The target was a heme-binding protein from Enterobacterales.

Target sequence: MKRILLSTILLGSLVTTASAATGVLSQKNLPVELADKIAQSTLQACAKDGYNVAVTLVDRSGTPLLMKRMDNAGPHTVEASRMKAFTALTTKNATSNVMKGSQSNAGAANLRDIPGFLLLAGGVPVKMGDQVIGAVGVGGAPGGNFDEACAMAGLQSVENELNAS

Starting binder sequence: MDYSALPDYEDDEAELDWDERLVEKLEREARRSGGASRAYRRRLRAFRFYFRAMKRALRRRDPAAYKRLAEKYQAVD

Modelled complex:
Amino acid sequence: MKRILLSTILLGSLVTTASAATGVLSQKNLPVELADKIAQSTLQACAKDGYNVAVTLVDRSGTPLLMKRMDNAGPHTVEASRMKAFTALTTKNATSNVMKGSQSNAGAANLRDIPGFLLLAGGVPVKMGDQVIGAVGVGGAPGGNFDEACAMAGLQSVENELNAS
Amino acid sequence: MDYSALPDYEDDEAELDWDERLVEKLEREARRSGGASRAYRRRLRAFRFYFRAMKRALRRRDPAAYKRLAEKYQAVD
Repeated sequence: MKRILLSTILLGSLVTTASAATGVLSQKNLPVELADKIAQSTLQACAKDGYNVAVTLVDRSGTPLLMKRMDNAGPHTVEASRMKAFTALTTKNATSNVMKGSQSNAGAANLRDIPGFLLLAGGVPVKMGDQVIGAVGVGGAPGGNFDEACAMAGLQSVENELNAS
Repeated sequence: MDYSALPDYEDDEAELDWDERLVEKLEREARRSGGASRAYRRRLRAFRFYFRAMKRALRRRDPAAYKRLAEKYQAVD
């Protein structure tokens, strides 16, 4: 005669109280003065390695705040830098990672066909905490990994500003 | 530059392919406009040449050639 009498089934009610926001969203956005510091430091990093590049900063909306082109960077670098920045912002991911994902995942292969996207390394989100407030894109180094290294150096130069809260 | 540390030859080839296509587009636009200088057109042809040569160096896994061509690409003025 089996009697399994004592299951204290602790049904934990998962009560998620969603506090409904009433009104408008407040979101952090990249100011042009910080974008200029990022751009200048990015160009300096690339110049140190002998690379002639253009750099573009976009804000949270994907709208260009500025573009800086080194005097000897070719005209092809301008559009590349803008599209890499836009891609990094929109995907919230480094464009090197987006490119790798599009090559290794059939479901992501068509990302390269989205107008304004450029799935090549050299685009990096500008983050403050967990928010993407803008993005930087670089074009003109002899490989996109070098473009990305310049962008990362530019972001490192403003690390204190991005961590101020 | 340490090309043995490059993450992926295919990634670098894809970028050079896009750069070549963009320069070819700019060359076509310069021909149509009639206002582009000979120096500008010559510079675009030089970029296209180096992008093609660098792609060939990547395909044959020749990092020394790639490095020399990348330096020449950067020296185009």

All structures and outcomes reported here were computed with a structural model and, though plausible, have not been verified by measurement.

## Candidate 1

With p.Tyr66Asn, the binder was predicted to bind much more weakly than the starting design. Tyr66, in helix 3, had hydrogen-bonded to the backbone of target Pro142, whereas Asn66 kept no stable contact, probably because it was too short. Binder Met54 also lost Pro142, and binder Tyr73 stopped packing against target His76. The mutation was discarded.

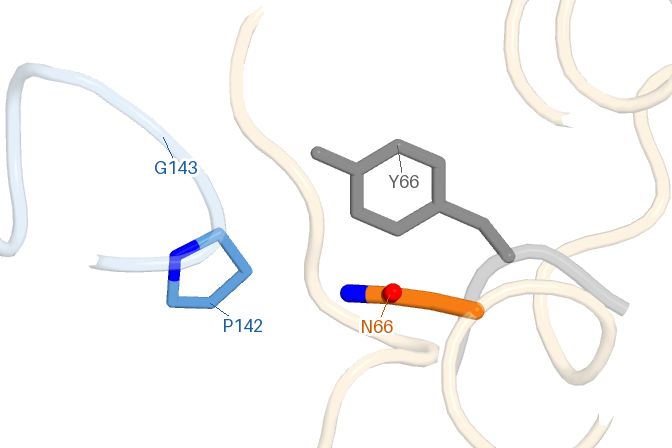
The p.Tyr66Asn site beside target Pro142 and Gly143, with the old side chain in gray, the new one in orange and target residues in blue. In every panel, a dashed line is a polar contact in that particular model; the discussion ignores those that don't recur across predictions.

## Candidate 2

The pair p.Met1Gln and p.Ser4Ala gave tighter predicted binding and was carried forward in the best design so far. Neither position, in the binder's N-terminal loop, held a steady target contact before or after, and binder Met54 stopped packing against target Pro142. The contacts did not explain the gain, and neither mutation could be credited individually.

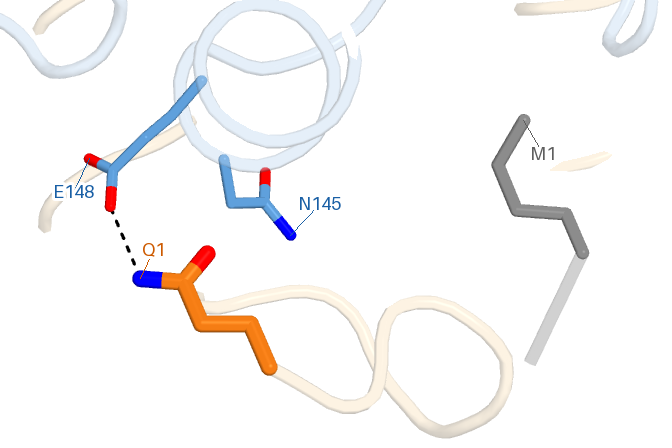
The p.Met1Gln site with target Asn145 and Glu148, the old binder superimposed on the new pose.

## Candidate 3

Combining p.Tyr66Phe and p.Asp77Asn made predicted binding far weaker than for the best design so far, and both were dropped. Lacking the hydroxyl, Phe66 only grazed target Pro142. The C-terminal Asn77 gained hydrogen bonds to the backbone of target Asn52, Gly74 and Gly140, while binder Gln74 lost its bonds to the Asn52 backbone. Either the missing hydroxyl or competition between the two amides could have been responsible.

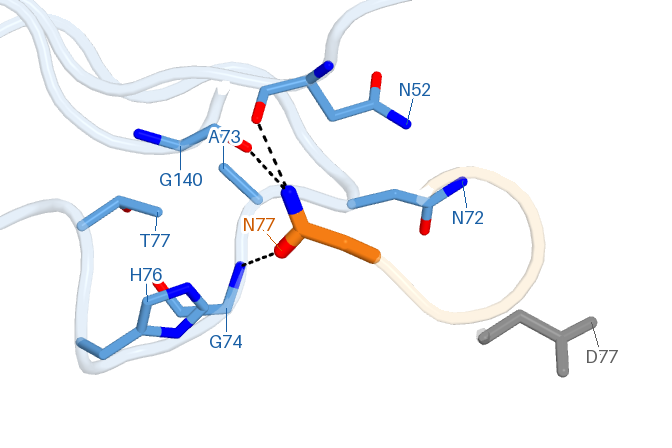
The p.Asp77Asn site with target Asn52, Asn72, Gly74 and Gly140, the old binder superimposed on the new pose.

## Candidate 4

Predicted binding was essentially unchanged by p.Gln1Asn, so Gln1 stayed. The shorter amide brushed target Asp49, where Gln1 had made no steady contact, and binder Tyr3 settled against target Tyr51. These peripheral contacts apparently added little.

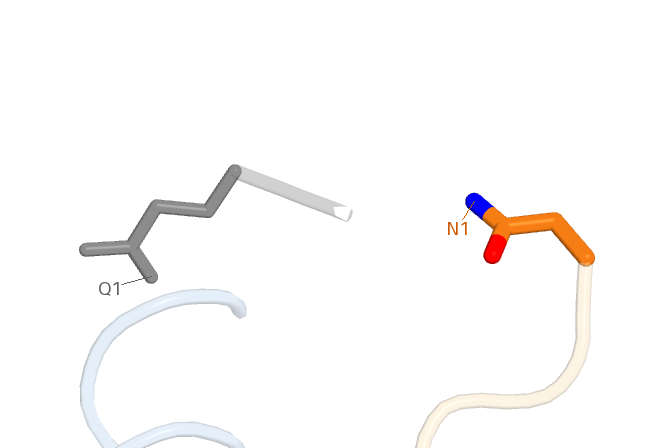
The p.Gln1Asn site, with the old binder superimposed on the new pose and no target residue near enough to draw.

## Candidate 5

The candidate carrying p.Leu22Met was predicted to bind more tightly and became the best design so far. In helix 1, Met22 lay against target His76 and Glu79, just as Leu22 had, while binder Trp18 lost contact with target Met83. The flexible, unbranched methionine may have fitted this surface better, although no new contact accounted for the gain.

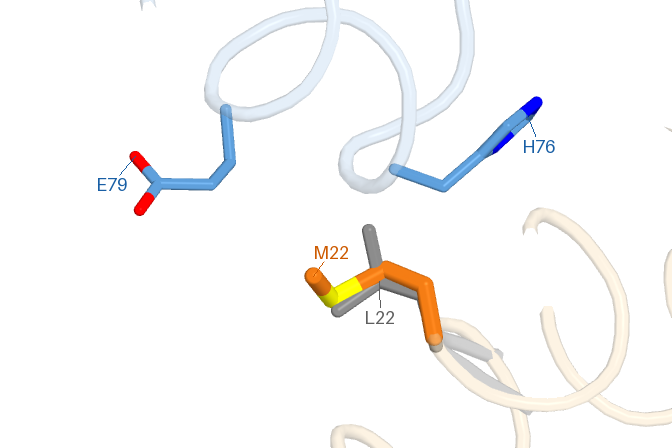
The p.Leu22Met site beside target His76 and Glu79.

## Candidate 6

Together, p.Glu15Gln and p.Met54Val led to weaker predicted binding and were not kept. The neutral Gln15, in helix 1, escaped the like charge of target Asp147 and added a hydrogen bond to the backbone of target Ala141, but gave up the salt bridge to target Lys84. Val54, in helix 2, did not reach target Pro142 as Met54 had in the best design so far. The two effects could not be separated.

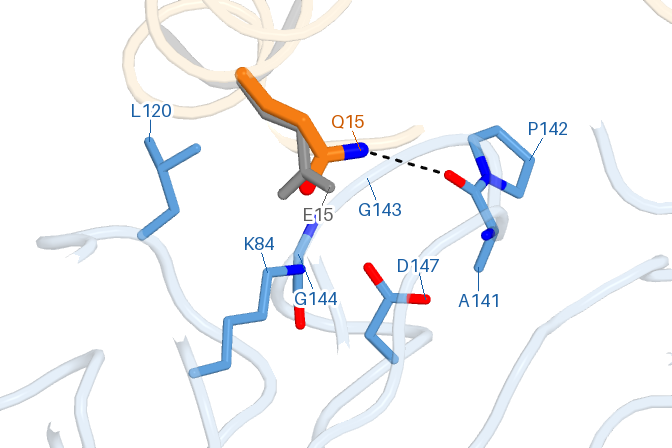
The p.Glu15Gln site with target Lys84, Leu120, Ala141, Gly144 and Asp147.

## Candidate 7

After p.Phe47Tyr, the binder was predicted to bind about as tightly as the best design so far, and Phe47 was retained. The helix 2 ring still rested on target Gly74 and His76, and its new hydroxyl bonded to the Gly74 backbone. That bond may merely have repaid the cost of removing water from the hydroxyl.

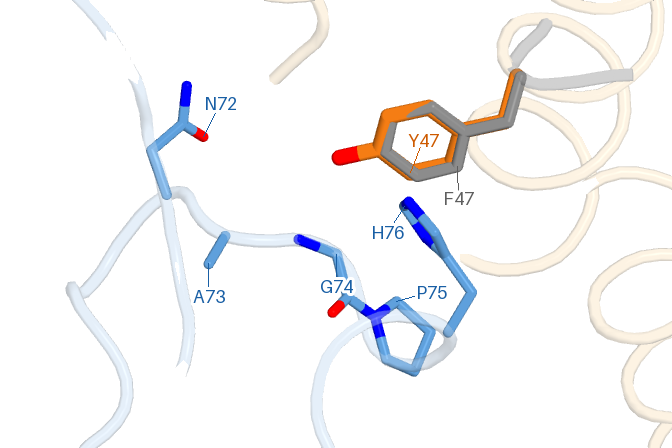
The p.Phe47Tyr site beside target Gly74, Pro75 and His76.

## Candidate 8

The mutation p.Asp19Ser made no appreciable difference to predicted binding and was not adopted. Asp19, in helix 1, had packed against target His76, which the smaller serine scarcely reached. Binder Glu15 also lost its hydrogen bond to the backbone of target Gly144. Neither interaction seemed essential.

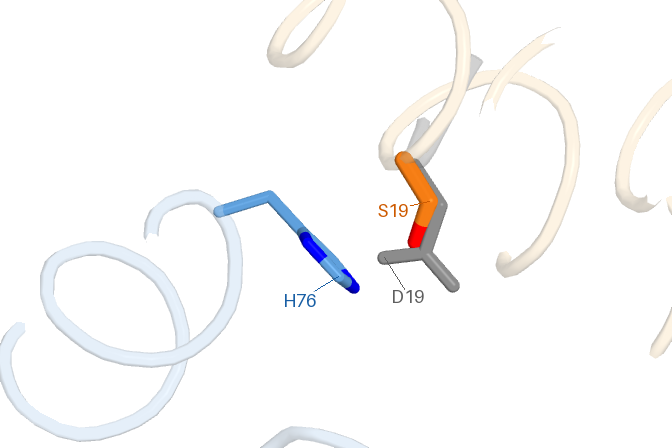
The p.Asp19Ser site beside target His76.

## Candidate 9

Introducing p.Gln74Phe weakened predicted binding, so Gln74 was kept. This helix 3 glutamine had hydrogen-bonded to the side chain of target Asn52 and the backbone of target Asn52 and Gly140. Phenylalanine covered target Tyr51, Asn52 and Gly140 to Pro142, but bonded only through its own main chain. Broader packing apparently could not replace an amide suited to these polar groups.

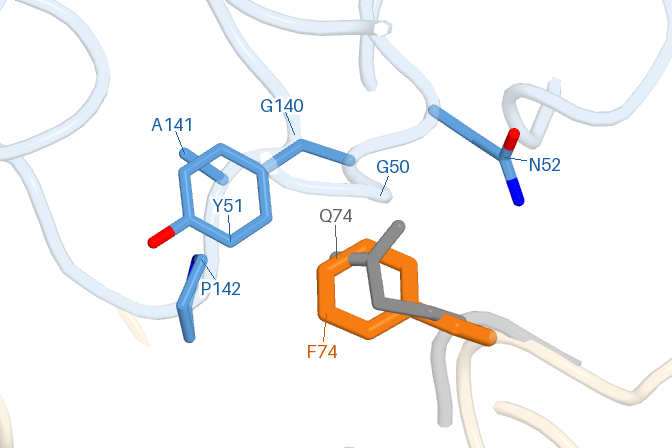
The p.Gln74Phe site with target Tyr51, Asn52, Gly140, Ala141 and Pro142.

## Candidate 10

A candidate with p.Asp11Glu and p.Tyr66Met was predicted to bind much more weakly and was set aside. Glu11, in helix 1, preserved the contact with target Met99, but Met66 lost the hydrogen bond to target Pro142, and binder Ala70 left that proline too. Every replacement of Tyr66 had removed this bond and accompanied a large decline, making it the likelier cause, although p.Asp11Glu was not tested alone.

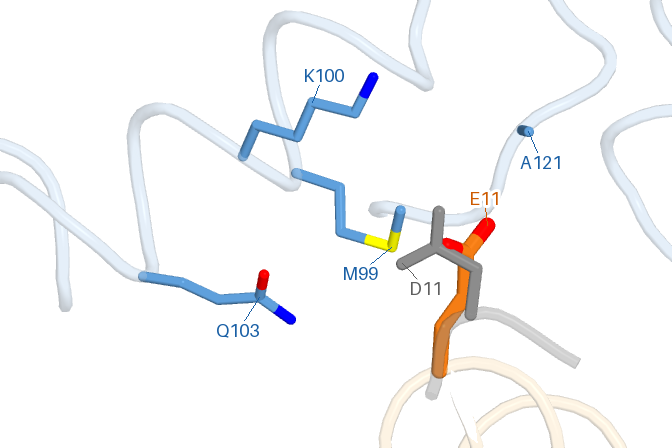
The p.Asp11Glu site with target Met99, Lys100, Gln103 and Ala121.

## Candidate 11

With p.Tyr3Asn and p.Phe47Leu, predicted binding remained comparable, and the best design so far was unchanged. Asn3 gave up the tyrosine's packing against target Tyr51 and Phe146, while Leu47 held target His76 but not Gly74. Unless the mutations offset each other, neither aromatic ring was indispensable.

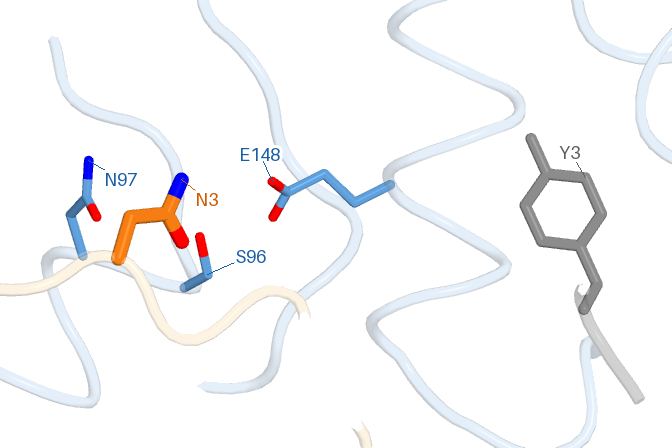
The p.Tyr3Asn site with target Ser96, Asn97 and Glu148, the old binder superimposed on the new pose.

## Candidate 12

Tighter binding was predicted for p.Asp12Ile, which was incorporated into the best design so far. Asp12, in helix 1, had only skimmed target Gly143 to Asn145, whereas Ile12 packed against target Gly143 and Phe146. Binder Tyr73 also gained contact with target Pro142. A hydrophobic side chain probably suited the phenylalanine better than a carboxylate did, outweighing the contacts lost by binder Tyr3 and Glu15.

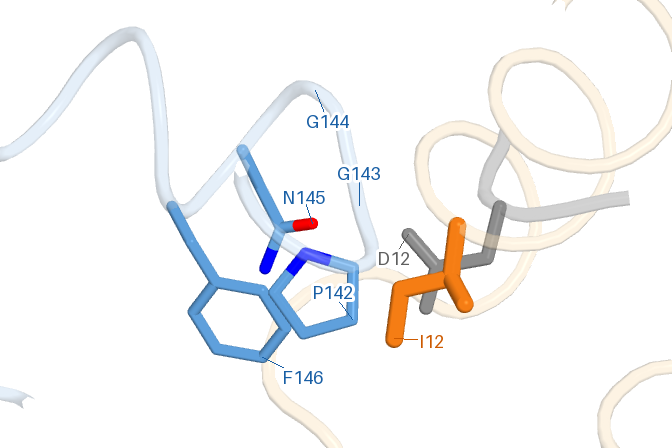
The p.Asp12Ile site beside target Pro142, Gly143, Gly144, Asn145 and Phe146.

## Candidate 13

The combination of p.Asp19Thr and p.Tyr40Phe was predicted to bind far more weakly and was abandoned. Thr19 still met target His76, and Phe40, in helix 2, still met target Pro75. Binder Tyr73 lost target Pro142, but other contacts formed, leaving the size of the decline unexplained. Neither mutation was tested separately.

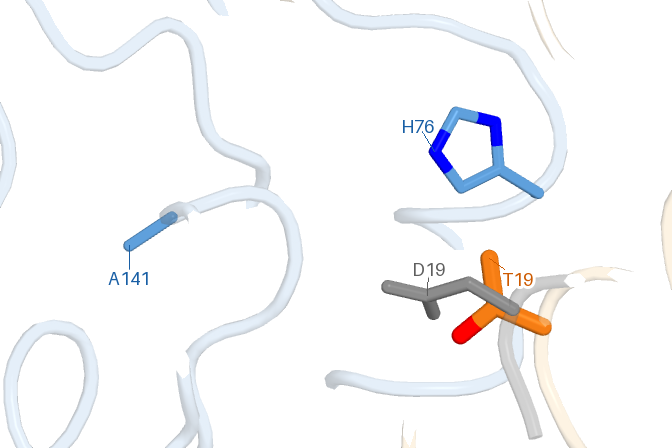
The p.Asp19Thr site with target His76 and Ala141.

## Candidate 14

Predicted binding was weaker with p.Trp18Val, and the tryptophan stayed. From helix 1, its indole had spanned target Ala80, Leu118 and Leu120, of which valine reached only Leu120. Binder Met22 picked up Ala80, but both it and binder Tyr73 lost target His76. The large ring probably both filled this hydrophobic patch and steadied the neighboring contacts.

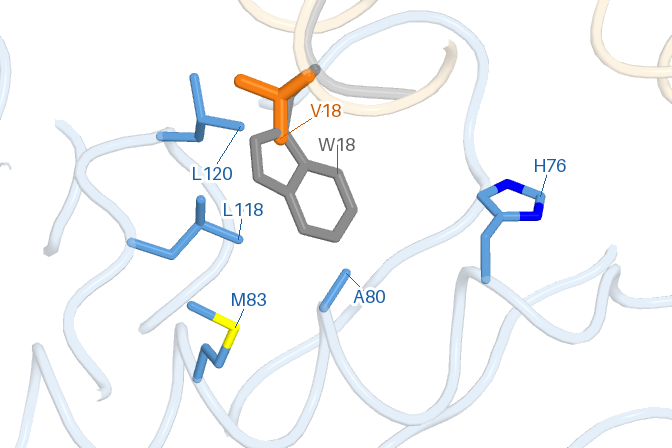
The p.Trp18Val site with target His76, Ala80, Met83, Leu118 and Leu120.

## Candidate 15

On its own, p.Met54Val was predicted to bind much more weakly than the best design so far, and it was rejected. Met54 had made only marginal contact with target Pro142, and Val54 made no steady one. However, binder Ala70 and Tyr73 also lost Pro142, and binder Ile12 lost target Gly143. Ala70 had likewise disengaged in candidate 6, suggesting that methionine supported the packing around this loop better than the short, β-branched valine.

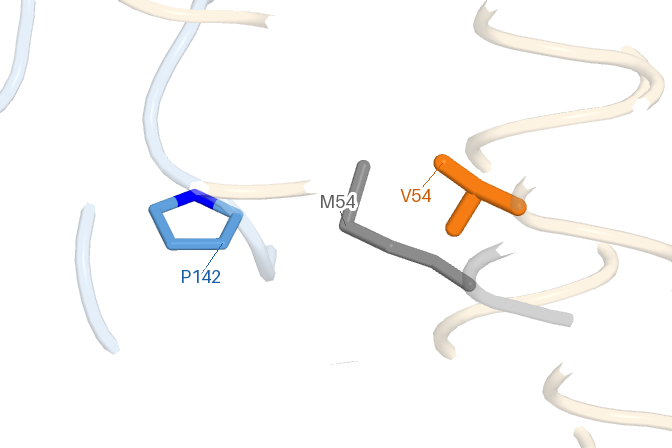
The p.Met54Val site near target Pro142.

## Candidate 16

Pairing p.Phe47Met with p.Gln74Asn produced far weaker predicted binding, and neither was carried forward. Met47 touched target Pro75 instead of Gly74 and His76, and binder Val23 and Tyr73 also lost His76. The shorter Asn74 bonded to the backbone of target Gly50, giving up the glutamine's side-chain bonds to target Asn52 and Gly140. That loss echoed candidate 9, but either mutation could have contributed.

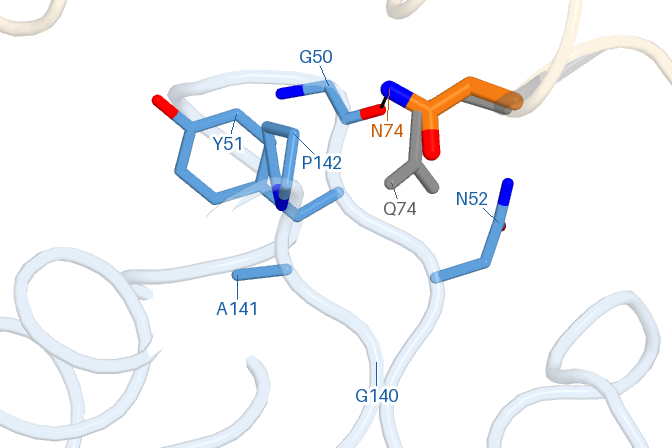
The p.Gln74Asn site with target Gly50, Tyr51, Asn52 and Gly140.

## Final design and target preferences

The best design overall was candidate 12, carrying p.Met1Gln, p.Ser4Ala, p.Asp12Ile and p.Leu22Met. It was predicted to bind much more tightly than the starting design, with a confidently modelled interface.

Final binder sequence: QDYAALPDYEDIEAELDWDERMVEKLEREARRSGGASRAYRRRLRAFRFYFRAMKRALRRRDPAAYKRLAEKYQAVD

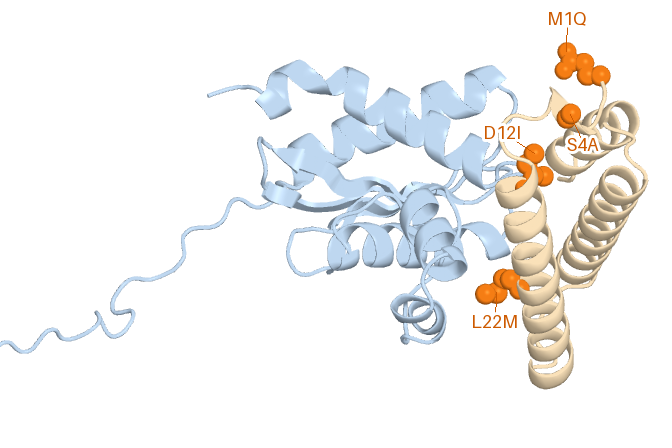
The final complex, with the target in pale blue, the binder in pale orange and side chains that differ from the start as orange spheres.

The predictions favored enclosing target Pro75 and His76 with mostly hydrophobic side chains, including binder Met22, Val23, Leu26, Leu44, Phe47, Phe51 and Tyr73. They also favored a large aromatic residue at binder position 18 over target Ala80, Leu118 and Leu120, and isoleucine rather than aspartate at binder position 12 beside target Phe146.

The target's Gly140 to Pro142 loop and Asn52 appeared to need polar groups of the right reach: the binder's Tyr66 hydroxyl for the Pro142 backbone and its Gln74 amide for Asn52 and Gly140, with Met54 as support. Binder Glu15 retained its salt bridge to target Lys84, although its value was never isolated.

The predictions argued against replacing binder Tyr66 or Gln74, shrinking Trp18, or placing valine at position 54. The binder's N-terminal loop was more forgiving, as were serine at position 19 and tyrosine or leucine at position 47. Additional contacts alone did not ensure tighter predicted binding, particularly when they displaced existing hydrogen bonds.